# A nanobody against an arachnid acylphosphatase, one mutation at a time

The surface this nanobody covers on its target, an arachnid acylphosphatase, is largely helical, with neighboring strands and a little loop completing the patch. Charged side chains lie among aliphatic and aromatic ones.

Target sequence: MYTSTAISSASTYHVSSISSSSPINRVLVQIDFEVFGDFSGVYFTKYAKEMSEKLGLKGWVMLSRRGTVIGQIQGEKEKIDEMALWLRLQGSPGSRIEHANFTNWQIIDSITYRNFSIRF

Starting nanobody (VHH): QLQLQESGPGLVKPSETLSLTCTVSGGPLLGVFVIVGWIRQPPGKGLEWIGHISGSGITFYEPSLENRVTISVDTSKNQFSLKLSSVTAADTAVYYCARFSILLSKFHRGQGTLVTVSS

Structure prediction before any mutation:
């Protein structure tokens, strides 16, 4: 049984160390997500949009009819990693995240969304 | 089978540096879409994210801790570490190391180790 964990993450990213010898992953990636938990009254999709924009990601997010948060993100692999971590461990203030599934990942030639949107 | 184990001193004096190591067994430390990092739980409070390192070596730290925290990896020992300088009683917490495999949607956390900051 997964226990939802609220982990505070700053709204501002700081790069404190980058190894120039690391294989910089500049490839573009698309991945689908579904986040399970309790999202009543916590503005999860608004915060997800804001986080995605800060990370330079494009795509969409919505609250599903079953109460899960679903969406698709496109962007640089490193930024996709950061968003996946946020979706799994932090989320919006007050949200309870039980787990998150990430599926249908693929390397893409170009970003096909022009922004990040909340769908209804 | 993949396991994470924290190690390090359980008692640290104020103003000194808290230093912990996480040993990963049963699997690789890093990988494509793998993130490792540290979280903590102060007494009577929820979990607090401290920071993490991606497979490409990029670090991200909680901004309120950023000037005191360093996370590093040692791939030859399959370990990663936490250093938190200038500690105070507010840094007393159970510290957990963690590994998130995005592609497998799997999150692994160690058992946790209590670190007490006290004279």
């Amino acid at each position: 049984m997964y226990t939802s964990t609220a982990i505070s993450s700053a709204s501002t990213y700081h790069v404190s160390s980058i190894s120039s010898s690391s294989p910089i992953n500049r490839v573009l990636v698309q991945i689908d997500f579904e986040v399970f938990g309790d999202f009543s009254g916590v503005y999860f999709t608004k915060y997800a949009k804001e986080m995605s924009e800060k990370l330079g990601l494009k795509g969409w997010v919505m609250l599903s009819r079953r109460g899960t948060v679903i969406g698709q993100i496109q962007g640089e692999k490193e930024k996709i990693d950061e968003m996946a971590l946020w979706l799994r461990l932090q989320g919006s203030p007050g949200s309870r995240i039980e787990h998150a599934n990430f599926t249908n990942w693929q390397i893409i030639d170009s970003i096909t969304y022009r922004n990040f949107s909340i769908r209804f | 089978q993949l396991q994470l184990q924290e190690s390090g001193p359980g008692l640290v004096k104020p103003s000194e540096t808290l230093s912990l190591t996480c040993t990963v067994s049963g699997g690789p430390l890093l990988g494509v879409f793998v993130i490792v990092g540290w979280i903590r739980q102060p007494p009577g409070k929820g979990l607090e994210w401290i920071g993490h390192i991606s497979g490409s070596g990029i670090t991200f730290y909680e901004p309120s801790l950023e000037n005191r925290v360093t996370i590093s990896v040692d791939t030859s020992k399959n370990q990663f570490s936490l250093k938190l300088s200038s500690v105070t009683a507010a840094d007393t917490a159970v510290y957990y190391c963690a590994r998130f495999s995005i592609l497998l949607s799997k999150f692994h956390r160690g058992q946790g180790t209590l670190v007490t900051v006290s004279s």

Every gain, loss or tie described here is a computational estimate, and the structures are likewise computed, not measured. Residues are numbered sequentially along each chain, without an antibody numbering scheme.

Each step makes a mutation in the reference, meaning the best design so far, and is judged against it. The first reference is the starting nanobody, which has no reliable placement on the target.

## Step 1: F60H

Predicted binding after F60H is about the same. The mutation trades a hydrophobic ring in the binder's CDR2 for a smaller, polar one. Neither version has a trustworthy pose, so there are no contacts to compare, and the start remains the reference.

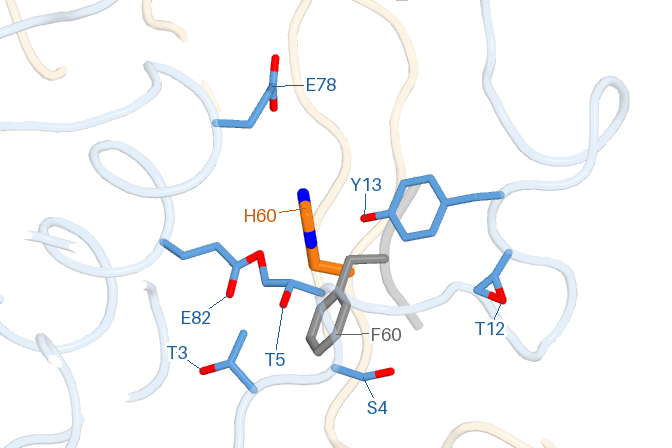
F60H, with the old side chain in gray, the new one in orange and target residues, including E78 and E82, in blue. Here and below, any dashes link polar atoms that lie close in one sampled model; the text follows the consensus of the predictions, so the two can differ.

## Step 2: F33M

The prediction is that F33M weakens binding. A flexible thioether chain replaces a rigid aromatic ring in CDR1. With the binder's placement uncertain before and after, contacts cannot explain the loss, and the mutation is set aside.

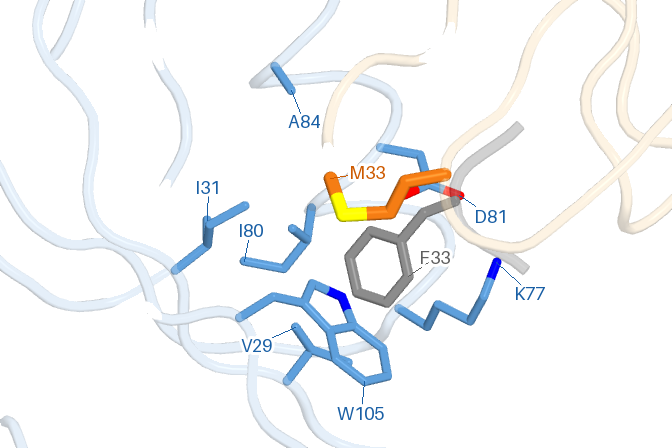
F33M, shown with target K77, I80, D81 and W105.

## Step 3: F107E

In this model, F107E appears to leave the nanobody worse at binding the target. It puts a negative charge where CDR3 has a hydrophobic ring. Losing nonpolar surface may matter, but no dependable pose supports that reading. The binder keeps F107.

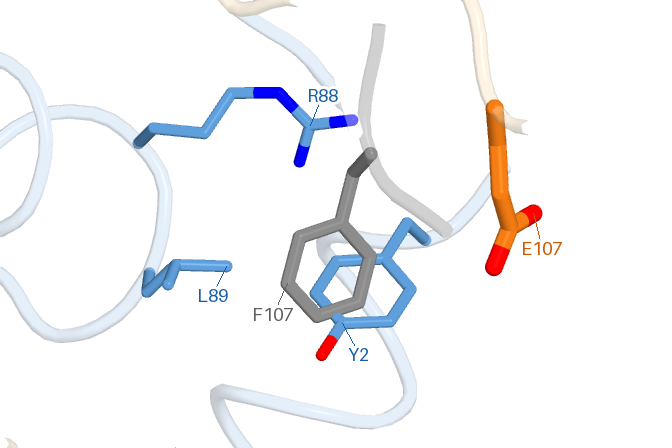
F107E, shown with target Y2, R88 and L89.

## Step 4: S105D

The computed effect of S105D on binding is detrimental. A small hydroxyl in CDR3 gives way to a larger, charged carboxylate. The complex remains too uncertain to reveal a cause, and the reference is unchanged.

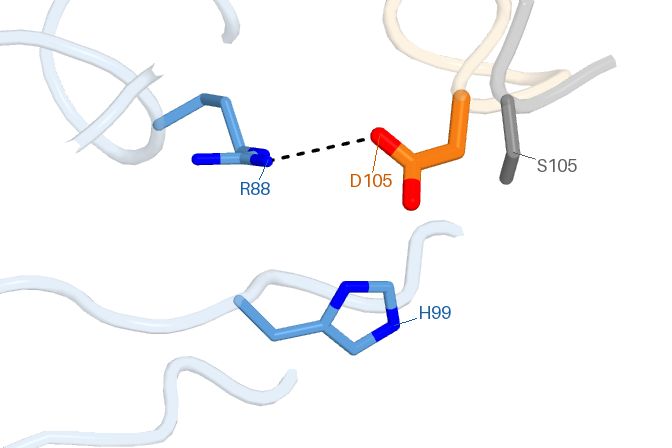
S105D in superposition, with target R88 and H99.

## Step 5: F107R

Binding after F107R is predicted to be weaker, again without a credible pose. Both charges now fare worse than phenylalanine at this CDR3 position, which suggests a preference for a nonpolar side chain. The start is still the reference.

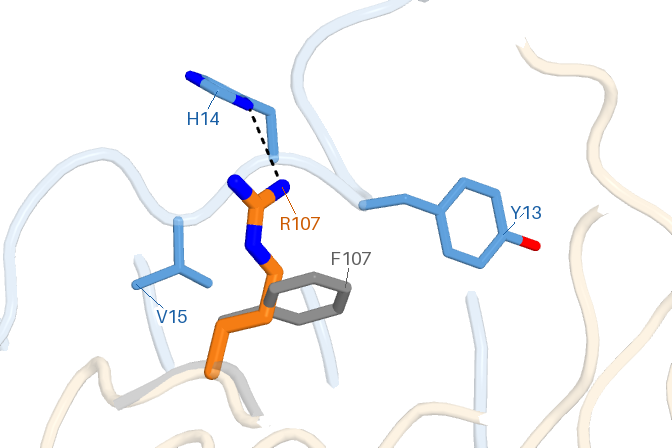
F107R in superposition, with target Y13, H14 and V15.

## Step 6: G55D

G55D is expected to strengthen binding greatly. With glycine at this CDR2 position the binder has no settled placement; with aspartate it has one, and D55 forms a salt bridge to K77 on a target helix.

The new carboxylate also lies near the target's D81, a like charge, but attraction to the lysine plausibly outweighs that repulsion. Replacing glycine may also restrict the loop's motion. The G55D design becomes the reference.

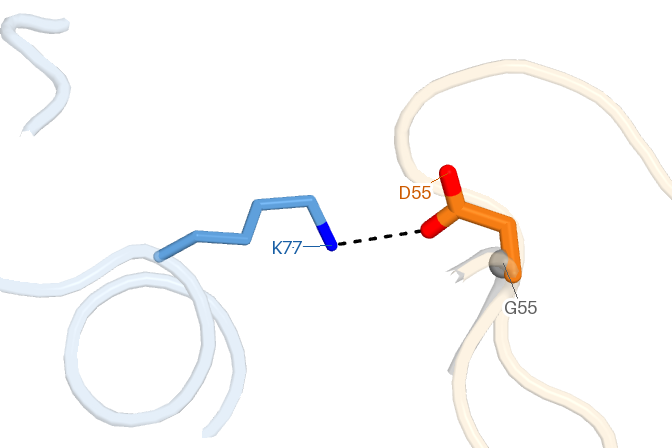
G55D in superposition, with target K77.

## Step 7: D55E

As modelled, D55E makes the nanobody a poorer binder. Glutamate keeps both the salt bridge to target K77 and the proximity to target D81. However, the pose shifts, and binder I35 loses its contact with target L85. The extra methylene seems to preserve the charge pair at the expense of packing elsewhere, so length matters along with charge. D55 stays.

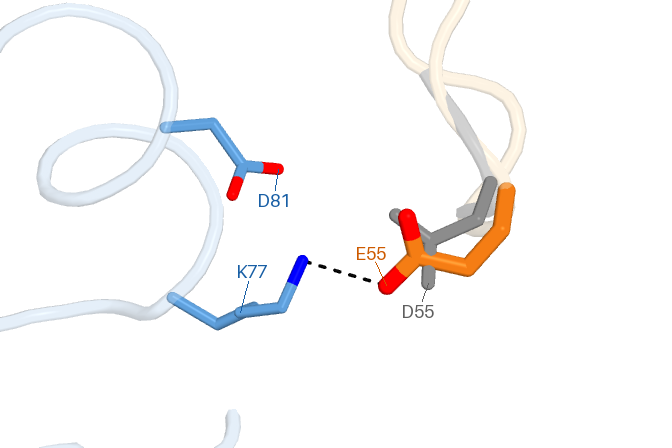
D55E in superposition, with target K77 and D81.

## Step 8: F60H

The predicted effect of F60H on binding is favorable. Binder F60 rests against target I18, E78 and E82, a mostly acidic setting for a hydrophobic ring. Histidine keeps only the E82 contact but adds a hydrogen bond to it, probably a better chemical match.

The same mutation is neutral in step 1, so its benefit appears to depend on the placement that comes with G55D. The reference is now G55D+F60H.

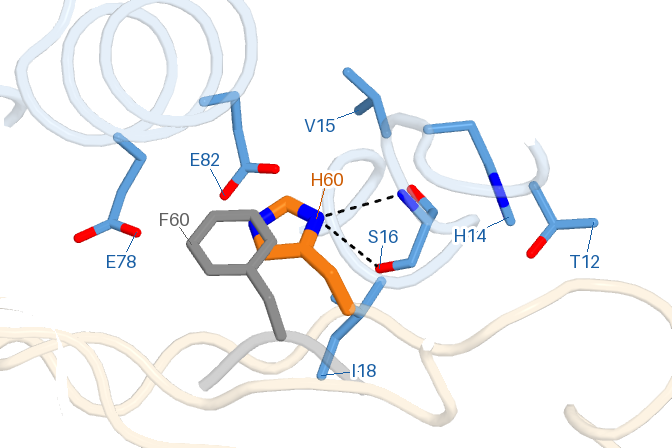
F60H, shown with target I18, E78 and E82.

## Step 9: I35N

Computed binding after I35N is far weaker. In the reference, I35 of CDR1 lies against target L85, one aliphatic side chain on another. Asparagine is similar in size but polar, and with it the binder no longer has a well-defined pose. A leucine side chain offers an amide no hydrogen bonds, which likely explains the cost. I35 is retained.

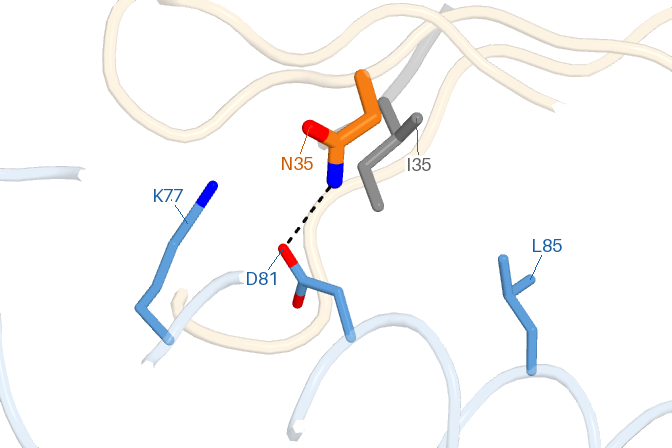
I35N, shown with target K77, D81 and L85.

## Step 10: S105V

The prediction is that S105V weakens binding sharply. Binder S105 hydrogen-bonds to the backbone of A100 in a target strand. Valine is branched and has no hydroxyl, and the variant cannot be placed with confidence. Lost hydrogen bonding, added bulk or both could be responsible. Serine stays.

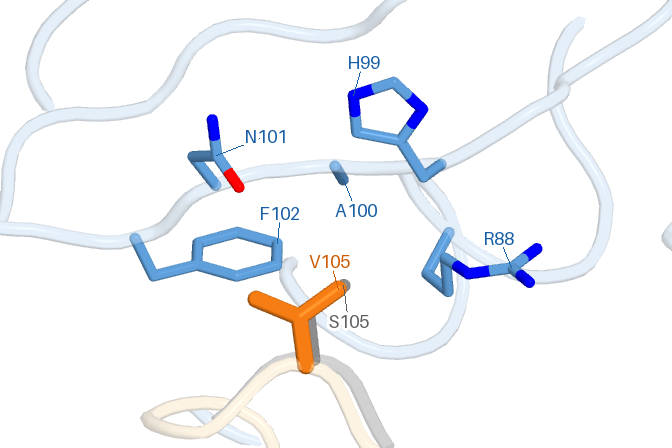
S105V in superposition, with target R88, A100 and F102.

## Step 11: D55Y

In this model, D55Y appears to leave the nanobody much worse at binding. A large, neutral ring cannot reproduce the aspartate's salt bridge to target K77, and no reliable pose remains. Any relief from repulsion by target D81 seems too small to compensate. The reference keeps D55.

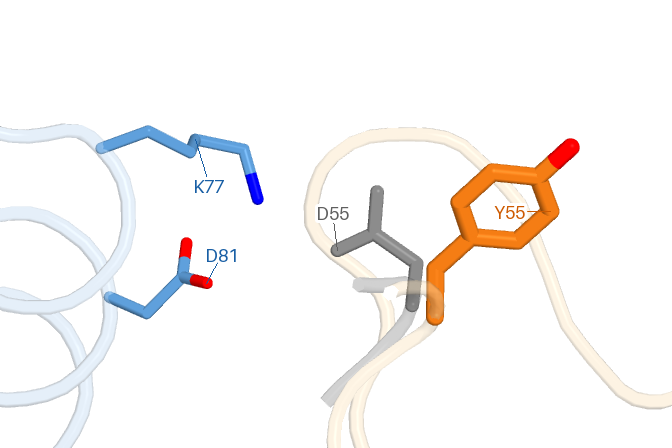
D55Y in superposition, with target K77 and D81.

## Step 12: F107I

The modelled effect of F107I on binding is roughly neutral. Binder F107 touches target Y2, whereas isoleucine touches target I7 in a shifted pose. Elsewhere, binder S105 gains a hydrogen bond to target R88, while binder L47 loses contact with target A6.

These changes may simply cancel. Together with steps 3 and 5, the tie suggests that nonpolar character matters more here than the ring itself. The mutation is not carried forward.

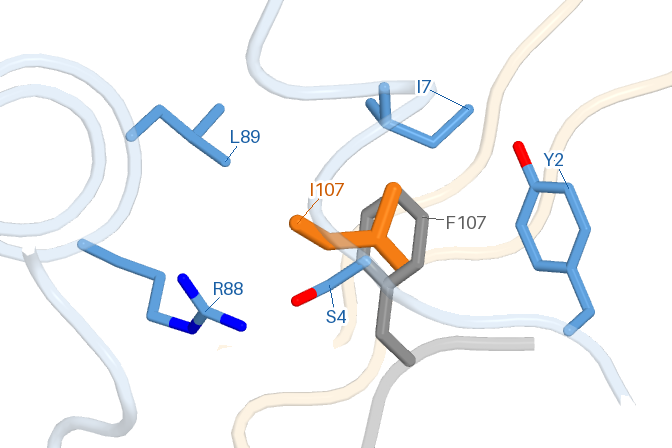
F107I, shown with target Y2, I7, R88 and L89.

## Step 13: F33M

Predicted binding after F33M is far stronger. Binder F33 sits against target K77, I80 and W105; methionine keeps K77 and W105 and gives up I80. The gains appear in CDR3, where binder F100 now reaches target A84 and F102, and binder S105 moves its hydrogen bond from the backbone of target A100 to that of F102.

The more pliable methionine may let CDR3 settle against the target. The same mutation is detrimental in step 2, so its value depends on the surrounding design. The reference becomes F33M+G55D+F60H.

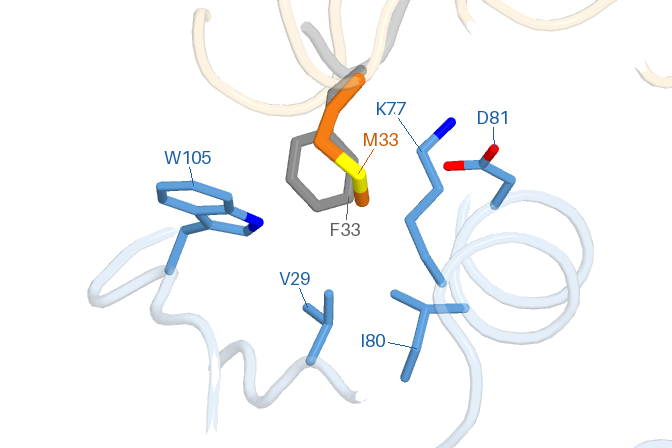
F33M, shown with target K77, I80 and W105.

## Step 14: D55Y

D55Y is expected to weaken binding severely. As in step 11, the charge pair with target K77 is removed and the pose becomes uncertain. The extra CDR3 packing apparently cannot stand in for the aspartate, which stays.

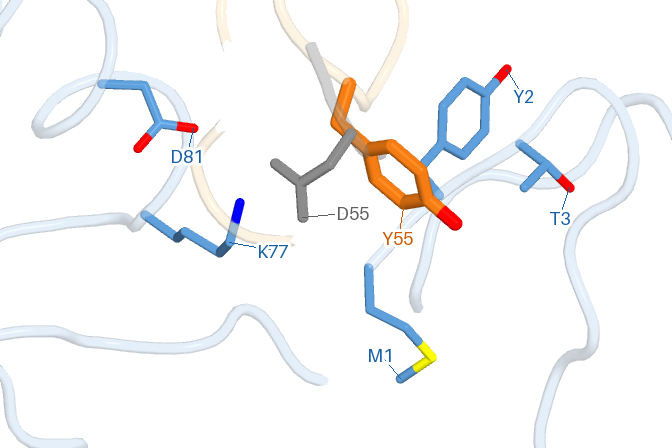
D55Y, shown with target Y2, K77 and D81.

## Step 15: F100I

As modelled, F100I makes the nanobody a far poorer binder. The ring of binder F100 spans A84, L85 and R88 on the target's helix and F102 on its strand. Isoleucine is hydrophobic too, yet yields no convincing pose. Its shorter, branched side chain probably cannot bridge both surfaces. F100 is retained.

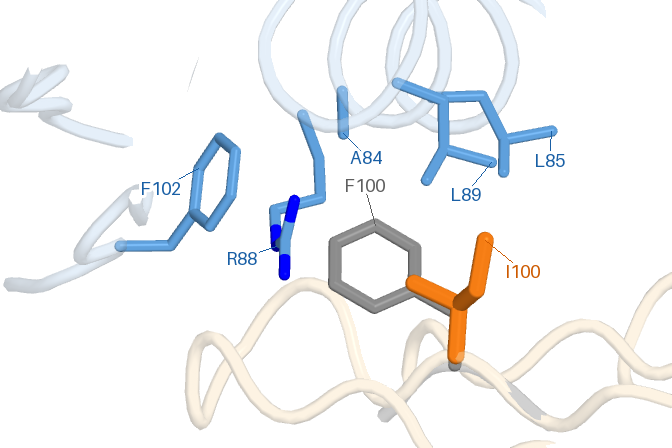
F100I in superposition, with target A84, L85, R88 and F102.

## Step 16: S105L

The computed effect of S105L on binding is strongly detrimental. Leucine's side chain cannot supply the serine's hydrogen bond to the backbone of target F102, and the placement becomes unreliable. Aspartate, valine and leucine are all larger than serine and all lack its hydroxyl, so the position appears to suit a small hydrogen-bond donor. The reference stands.

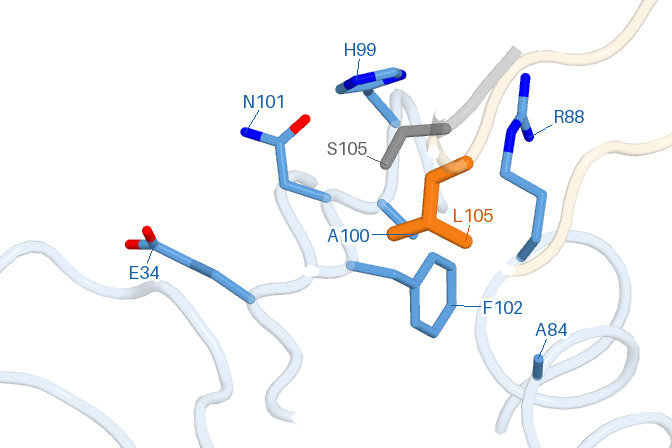
S105L in superposition, with target R88, A100, N101 and F102.

## The final design

The best design overall is F33M+G55D+F60H, from step 13. It has a confidently modelled interface and is predicted to bind far better than the start.

Final sequence: QLQLQESGPGLVKPSETLSLTCTVSGGPLLGVMVIVGWIRQPPGKGLEWIGHISDSGITHYEPSLENRVTISVDTSKNQFSLKLSSVTAADTAVYYCARFSILLSKFHRGQGTLVTVSS

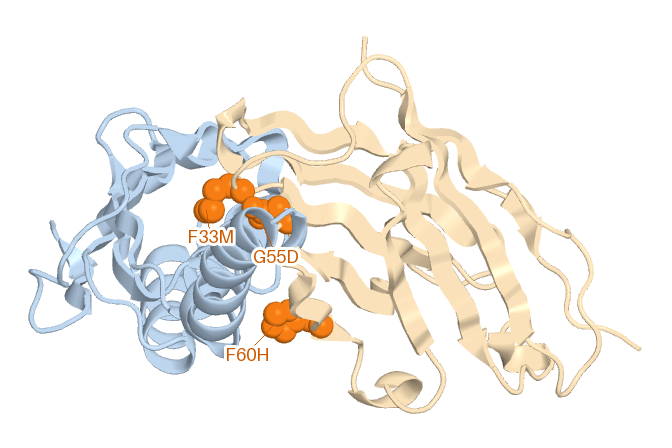
The whole final complex, with the target in pale blue, the binder in pale orange and the side chains that differ from the start as orange spheres.

## What this target wants from a binder

The predictions favor a polar CDR2 facing the target's charged helix. Binder position 55 wants a short acidic side chain to pair with target K77: glutamate does worse, and glycine and tyrosine far worse. With that pair present, histidine at binder position 60 suits target E82. Binder S56 and H52, not varied here, add hydrogen bonds to K77 and E82 respectively.

For packing, the predictions favor nonpolar side chains of particular shapes. Binder position 100 prefers an aromatic ring across target A84, L85, R88 and F102, and position 35 prefers isoleucine against the helix. Binder position 33 prefers flexible methionine beside target K77 and W105 once D55 and H60 are present. Binder position 107, which ends up against target L89, accepts phenylalanine or isoleucine in the design where they are compared. Along the target's strand, a small serine at binder position 105 is favored for hydrogen bonding to the backbone.

On the binder, the predictions argue against lengthening or neutralizing D55, making I35 polar, trading the F100 ring for a branched chain, enlarging S105 or charging position 107. They also caution against dismissing a mutation while the pose is uncertain, because it can rank differently once the binder has a defined place on the target.